Engineer: This site on dihydroneopterin aldolase, from a Verrucomicrobiota bacterium, mixes charged side chains, hydrophobic ones and loop backbone. How does a small binder cover all that without leaving polar groups unpaired?

The target is: MSELENDLIEIKGLGVASRMGVPDDERAVAQRLELDVWMWPERGFLGLGDELGGTVDYGAVAERCREVAGERERRLIETLAEEVAEVLLAGWRLRAVRVTVRKFILADCGSVAVTVERGAGSRESR

The 66-residue starting minibinder is: GLPWKTEEELLASFRRMAERNLANMQYRLARADGEEQARIRRFYADNFALMVAQYPELKEELRRLQ

Folding the sequences together gives this model.
């Protein structure tokens, strides 16, 4: 109805375990990464009636993110970010997601991060 | 996985990863205030616990590095 329906669910600093990295020895041992996830649900929060069934269960989302991160080895944090976005758009009724993945193993910096943004329509235009 | 690695090679990989994590923790702590320092310490404690959970026989090596 209105473009002003920008209600947002944010998960910030979600710790996940992932065997991640281009070097074999980095990837051999799971490391903790952090994810930030922004979700724009198809329906806003008005009219939920204080019931879970009409909104996104962010506890289930967090668990799904942990599962995706831990399912297999990956070389690139870009790949994990893409897959998480894909899984969330497929599993919940979302207009859009933004996913940041942070990795902390690079020397002499606070972190390295990648961010993807995907809308429900972007899956179709690939 | 990496089922092909010997125990010695696995210990070496673990040690390198632990050393990198300790160095990165120190780098971040030096640039953070007290509230952020607490968050950083918790993050790395959880990460080291994850490492030990994967390779419990390496618990002593992690303690030695600290």
């Amino acid at each position: 109805m209105s473009e002003l329906e920008n209600d947002l669910i944010e998960i910030k600093g979600l710790g996940v375990a992932s065997r991640m990295g281009v070097p074999d020895d980095e990837r051999a041992v799971a490391q903790r990464l952090e994810l930030d996830v922004w979700m724009w649900p198809e329906r806003g929060f008005l009219g939920l009636g204080d019931e879970l069934g009409g909104t996104v269960d962010y506890g289930a989302v967090a668990e799904r993110c942990r599962e995706v991160a831990g399912e297999r080895e990956r070389r690139l944090i870009e790949t994990l970010a893409e897959e998480v976005a894909e899984v969330l758009l497929a599993g919940w009724r979302l207009r859009a997601v933004r996913v940041t993945v942070r990795k902390f193993i690079l020397a002499d910096c606070g972190s390295v991060a990648v961010t993807v943004e995907r809308g429900a329509g972007s899956r179709e235009s690939r | 996985g990496l089922p092909w690695k010997t125990e010695e090679e696995l210990l070496a990989s673990f040690r390198r990863m632990a050393e990198r994590n300790l160095a990165n923790m120190q780098y971040r702590l030096a640039r953070a205030d007290g509230e952020e320092q607490a968050r950083i310490r918790r993050f790395y404690a959880d990460n080291f616990a994850l490492m030990v959970a994967q390779y419990p026989e390496l618990k002593e090596e992690l303690r030695r590095l600290q």

Analyst: It starts with two helices against the site and its N-terminal loop alongside. Every structure and binding effect here is a model's prediction, with no experiment behind it.

Engineer: What does R20E-style charge reversal do in the mutant R20->E + R39->H + D46->I?

Analyst: The mutant is predicted to be deleterious. In helix 1, R20 lies against target I105; in helix 2, D46 meets target R32 and R39 grazes target E34. Losing complementary charges may matter, but no reliable pose emerges.

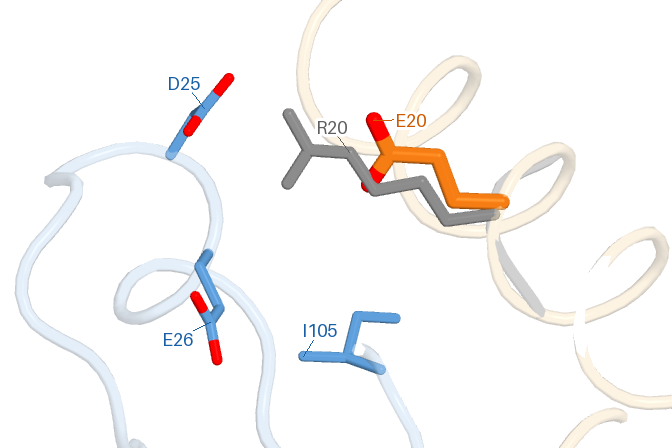
R20->E overlaid on the earlier pose near target D25, E26 and I105, with the old side chain gray, the new orange and the target blue. Only one of the repeated predictions is pictured each time, with dashes for its possible hydrogen bonds; only those that persist from model to model count as bonds in the text.

Engineer: And M17->N + Y27->S + F43->N?

Analyst: Predicted affinity is lower. M17 covers target E26 and I105, Y27 hydrogen-bonds to target D108's backbone, and F43 touches target R32, E34 and F104. Small polar replacements probably cover less, though their placement is uncertain.

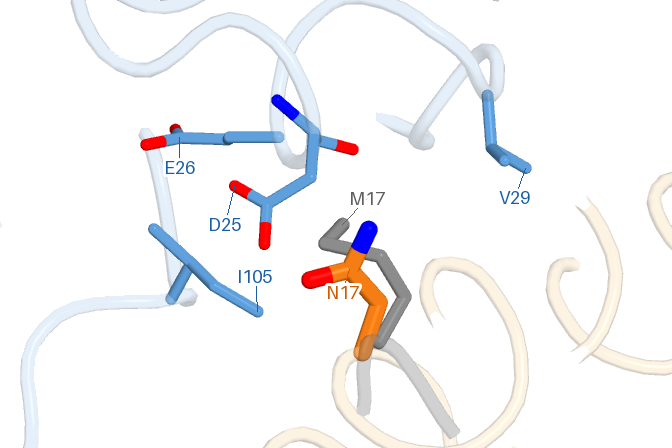
M17->N overlaid on the earlier pose near target D25, E26, V29 and I105.

Engineer: What about L2->M + L50->I + Q54->R?

Analyst: A predicted loss, with no trustworthy pose. L2 touches target A28, L50 fits against target A17, A30 and Q31, and Q54 bonds to A30's backbone. Branching or added length may suit these small residues poorly.

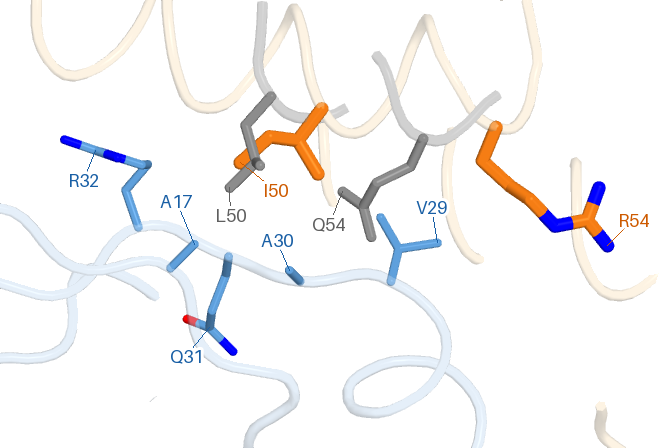
L50->I and Q54->R near target A17, A30 and Q31.

Engineer: How does L2->A + Y27->R fare?

Analyst: It is predicted to be deleterious. Alanine has less reach toward target A28, and arginine may not replace the ring lying on target D108 and C109, despite a complementary charge. The new contacts are unresolved.

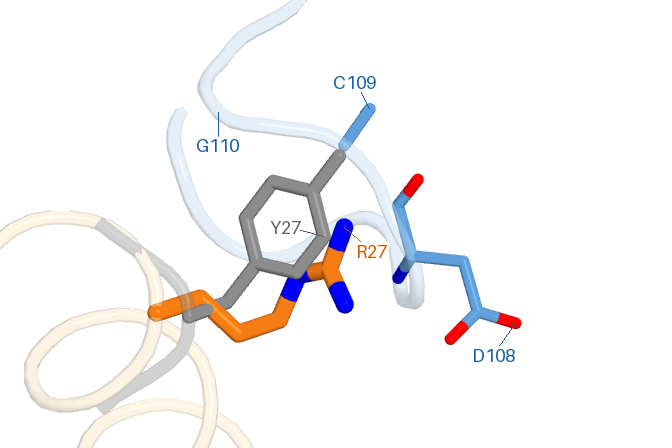
Y27->R beside target D108, C109 and G110.

Engineer: Take R28->F + L50->R + M51->V.

Analyst: Predicted affinity falls. R28 rests on target F104 and G110, and M51 on target V29. A charge in L50's largely nonpolar spot could be costly, but the mutant cannot be placed reliably.

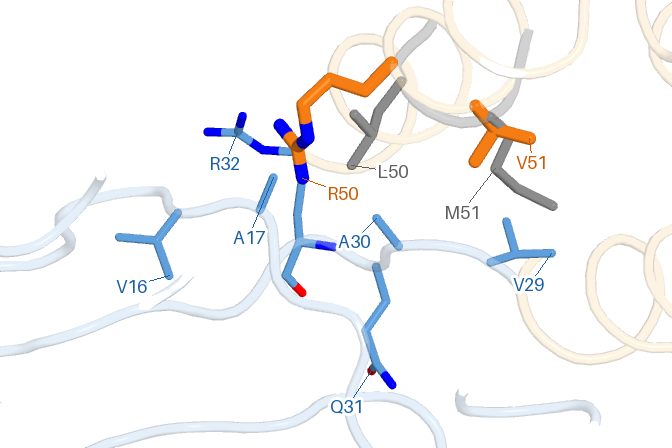
L50->R and M51->V overlaid on the earlier pose near target A17, V29 and A30.

Engineer: What happens with S13->F + N21->Q + Y44->H?

Analyst: A predicted gain, making this the working design. In helix 1, F13 covers target D25 and E26, where serine only brushed D25, and Q21 reaches target I105 more fully. H44 gives up a faint contact with target F104. Binder N24 trades a backbone bond to F104 for one to target C109, and binder R16 loses its salt bridge to D25. Broader coverage may explain the gain, but no mutation is isolated.

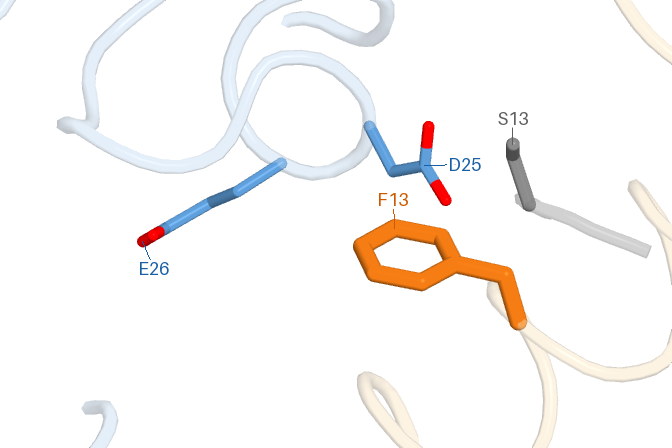
S13->F beside target D25 and E26.

Engineer: From there, E9->D + M17->R + N47->D?

Analyst: Predicted affinity is much lower, and the pose is uncertain. E9 has no lasting target contact, M17 now touches target E26 and Q31, and N47, in helix 2, bonds to target R32's backbone. Either contact could be disrupted.

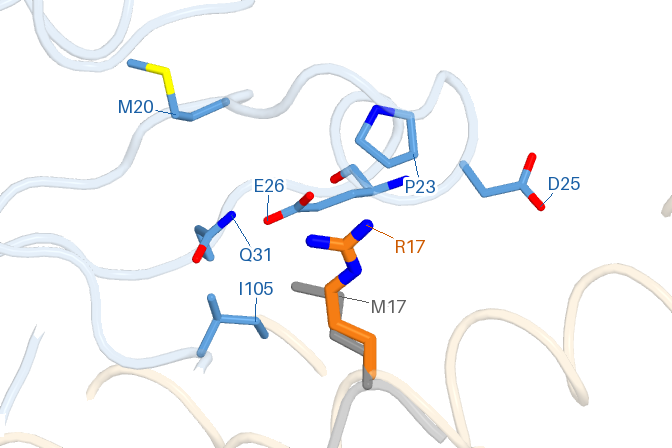
M17->R overlaid on the earlier pose near target E26, Q31 and I105.

Engineer: And F14->V + R28->S + N47->D?

Analyst: That is predicted to be deleterious. V14 still touches target V29, but S28 leaves target F104 and barely reaches G110. D47 stays against target R32 without the backbone bond, plausibly because aspartate lacks asparagine's hydrogen-bond donor.

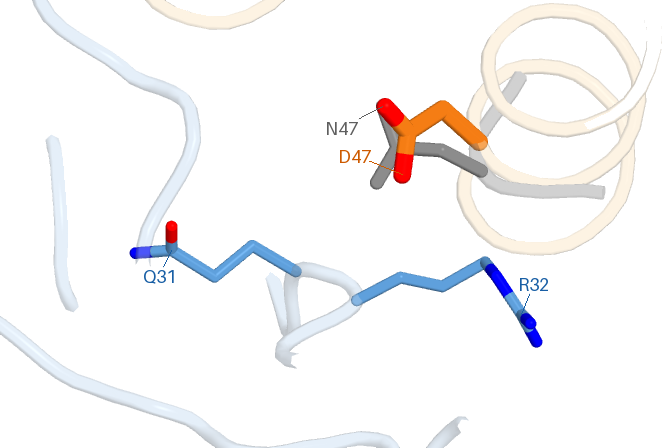
N47->D beside target Q31 and R32.

Engineer: What of F13->S + Q54->T + Y55->F?

Analyst: It is predicted to be about neutral, so the working design stays. S13 exchanges the ring's broader coverage for a hydrogen bond to target D25. T54 keeps target V29 but loses A30, and F55 only skims V29. The changes may offset each other, but neither F13 nor Q54's backbone bond looks indispensable.

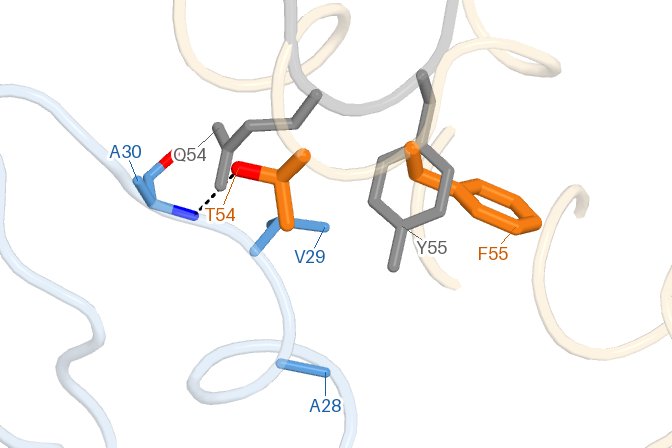
Q54->T and Y55->F near target A28, V29 and A30.

Engineer: How about just E9->D + N47->D?

Analyst: A large predicted loss, without a dependable pose. N47's bond to target R32 is the obvious suspect, although aspartate at 9 could also weaken helix 1.

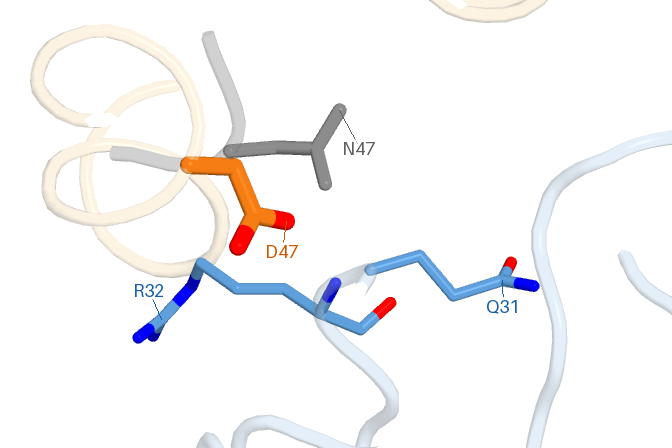
N47->D overlaid on the earlier pose near target Q31 and R32.

Engineer: What does R20->E + L50->Y do?

Analyst: Predicted affinity drops sharply. Glutamate replaces the long arginine on target I105, and tyrosine may crowd target A17, A30 and Q31. With no settled pose, both explanations are tentative.

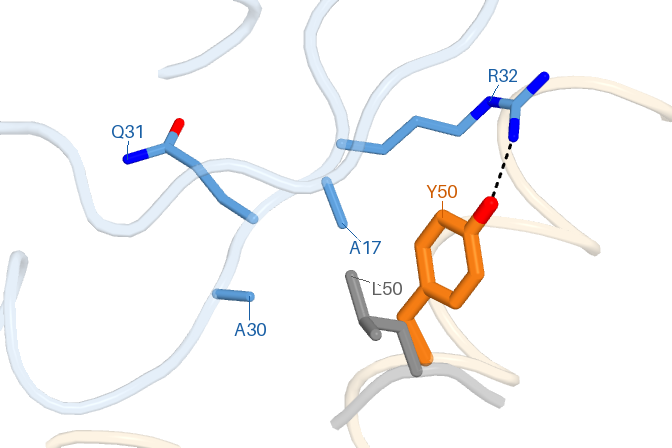
L50->Y near target A17, A30, Q31 and R32.

Engineer: And Y27->M + R28->V + N47->D?

Analyst: The mutant is predicted to be strongly deleterious. Y27 and R28 together cover target F104 and D108 through G110. Losing the ring, the reach and N47's amide could loosen both helices, though the new arrangement is unknown.

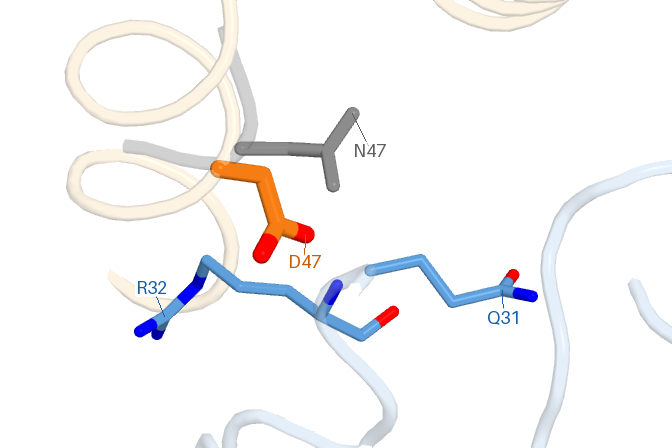
N47->D overlaid on the earlier pose beside target Q31 and R32.

Engineer: What about M17->Y + F43->D?

Analyst: Predicted affinity is far lower, with no credible placement. F43 spans target R32, L33, E34 and F104; aspartate would shrink that surface and bring negative charge near E34. Tyrosine may also fit poorly against target E26 and Q31.

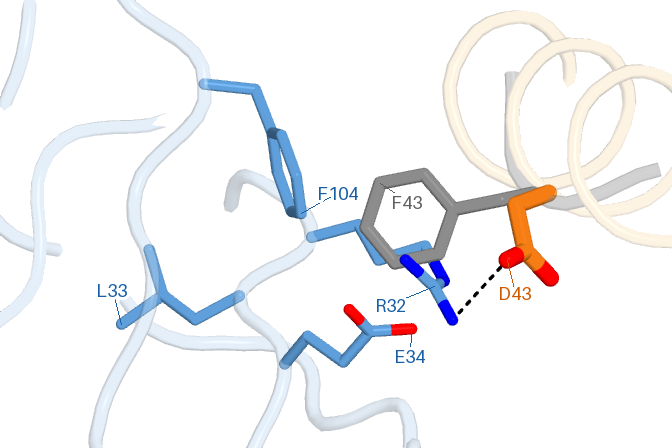
F43->D near target R32, L33, E34 and F104.

Engineer: Take K5->T + F43->A + L50->F.

Analyst: The predicted loss is large. Threonine cannot keep K5's salt bridge from the binder's loop to target D25, alanine removes F43's ring, and phenylalanine may overfill L50's spot. No firm pose separates these possibilities.

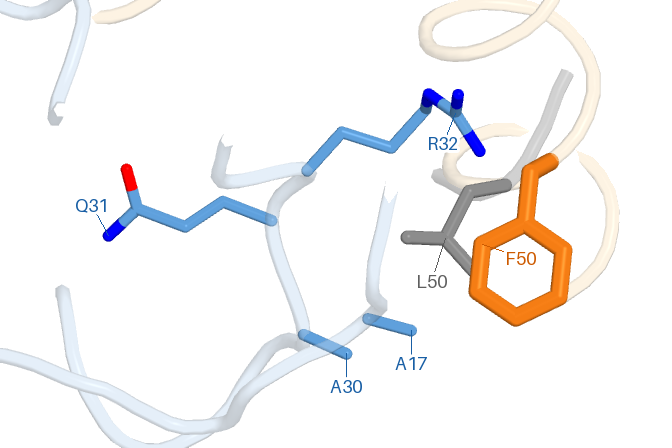
L50->F overlaid on the earlier pose near target A17, A30, Q31 and R32.

Engineer: How does Y55->L + K59->R fare?

Analyst: It is predicted to be strongly beneficial and becomes the working design. Y55 touched target V29, yet neither new helix 2 residue contacts the target steadily. Binder P3 gains target D24, D25 and A28, while binder K5, M17 and Q21 lose contacts. The loop may settle differently, but direct contacts do not explain the gain.

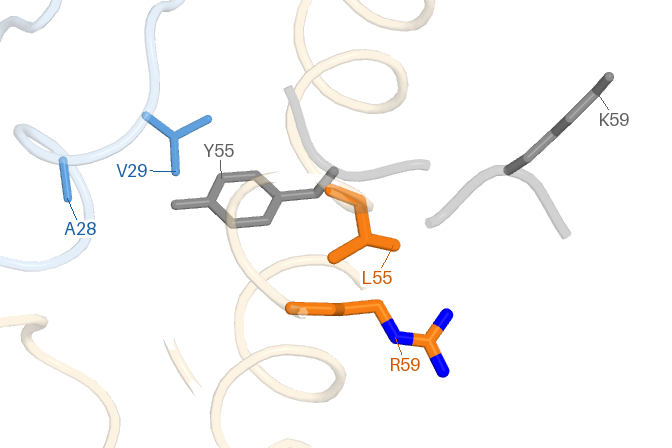
Y55->L and K59->R with target A28 and V29.

Engineer: From there, R28->M + F43->Y + D46->E?

Analyst: Predicted affinity is lower. M28 keeps target F104 and G110, Y43 adds a bond to target R32's backbone, and E46 adds a salt bridge to R32. Binder N24 loses its packing on F104. The contacts leave the loss largely unexplained, though new polar pairs may not repay the cost of shedding water.

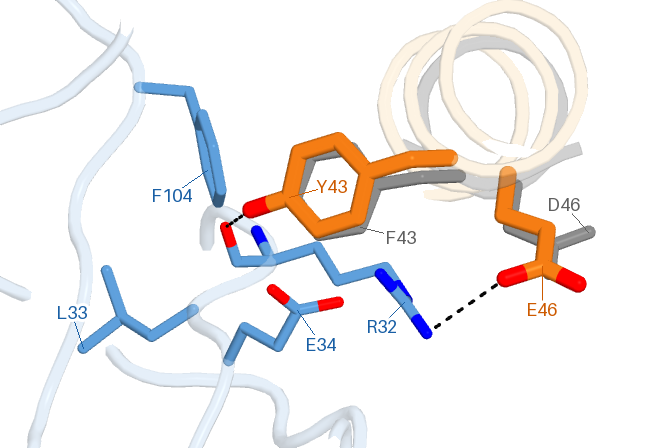
F43->Y and D46->E near target R32, L33, E34 and F104.

Engineer: And P3->V + W4->F + F13->A?

Analyst: A large predicted loss. In the binder's loop, V3 keeps target D24 but loses D25 and A28, and F4 loses target V29. A13 leaves target E26 and V29 and scarcely reaches D25. Thinner coverage of this patch is the likely cause, with individual shares unknown.

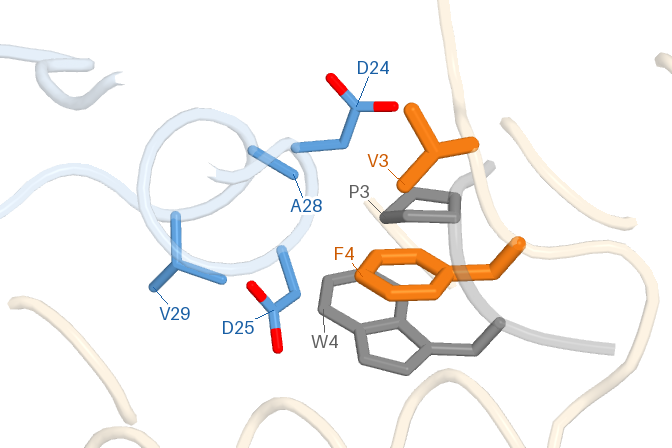
W4->F and P3->V near target D24, D25, A28 and V29.

Engineer: Which design is best overall?

Analyst: The one carrying S13->F + N21->Q + Y44->H + Y55->L + K59->R, with predicted affinity far above the start and a confidently modelled interface.

Its sequence is: GLPWKTEEELLAFFRRMAERQLANMQYRLARADGEEQARIRRFHADNFALMVAQLPELREELRRLQ

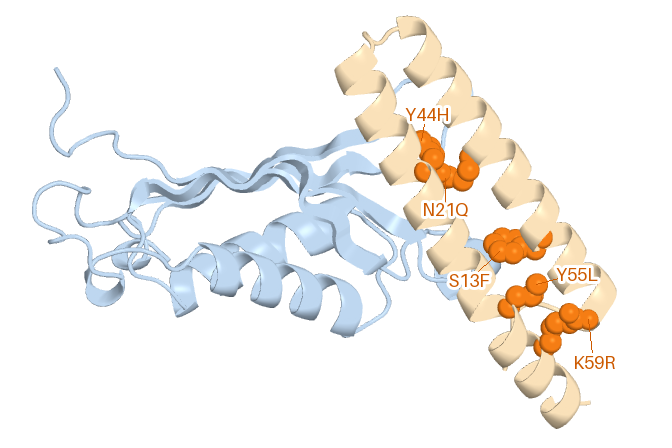
The final complex, target pale blue and binder pale orange, with side chains that differ from the start as orange spheres.

Engineer: So what does this target want?

Analyst: The predictions favor rings over target D24 through V29, supplied by binder P3, W4, F13 and F14, with R16 pairing with target D25. Serine at 13 is tolerated in one combination.

Along target F104 through G110, they favor backbone hydrogen bonds from the binder's Q21 and N24 amides and aromatic Y27, flanked by long R20 and R28. Around target R32, they favor binder F43's ring and N47's neutral amide, with leucine at 50 against target A17 and A30.

They disfavor mutants with aspartate at 47, small residues at 43, aromatic or charged residues at 50, or a trimmed loop at 3 and 4. Those mutations all come in groups, so each warning is an inference. Extra polar contacts alone do not ensure a predicted gain, and positions without direct contact can still matter.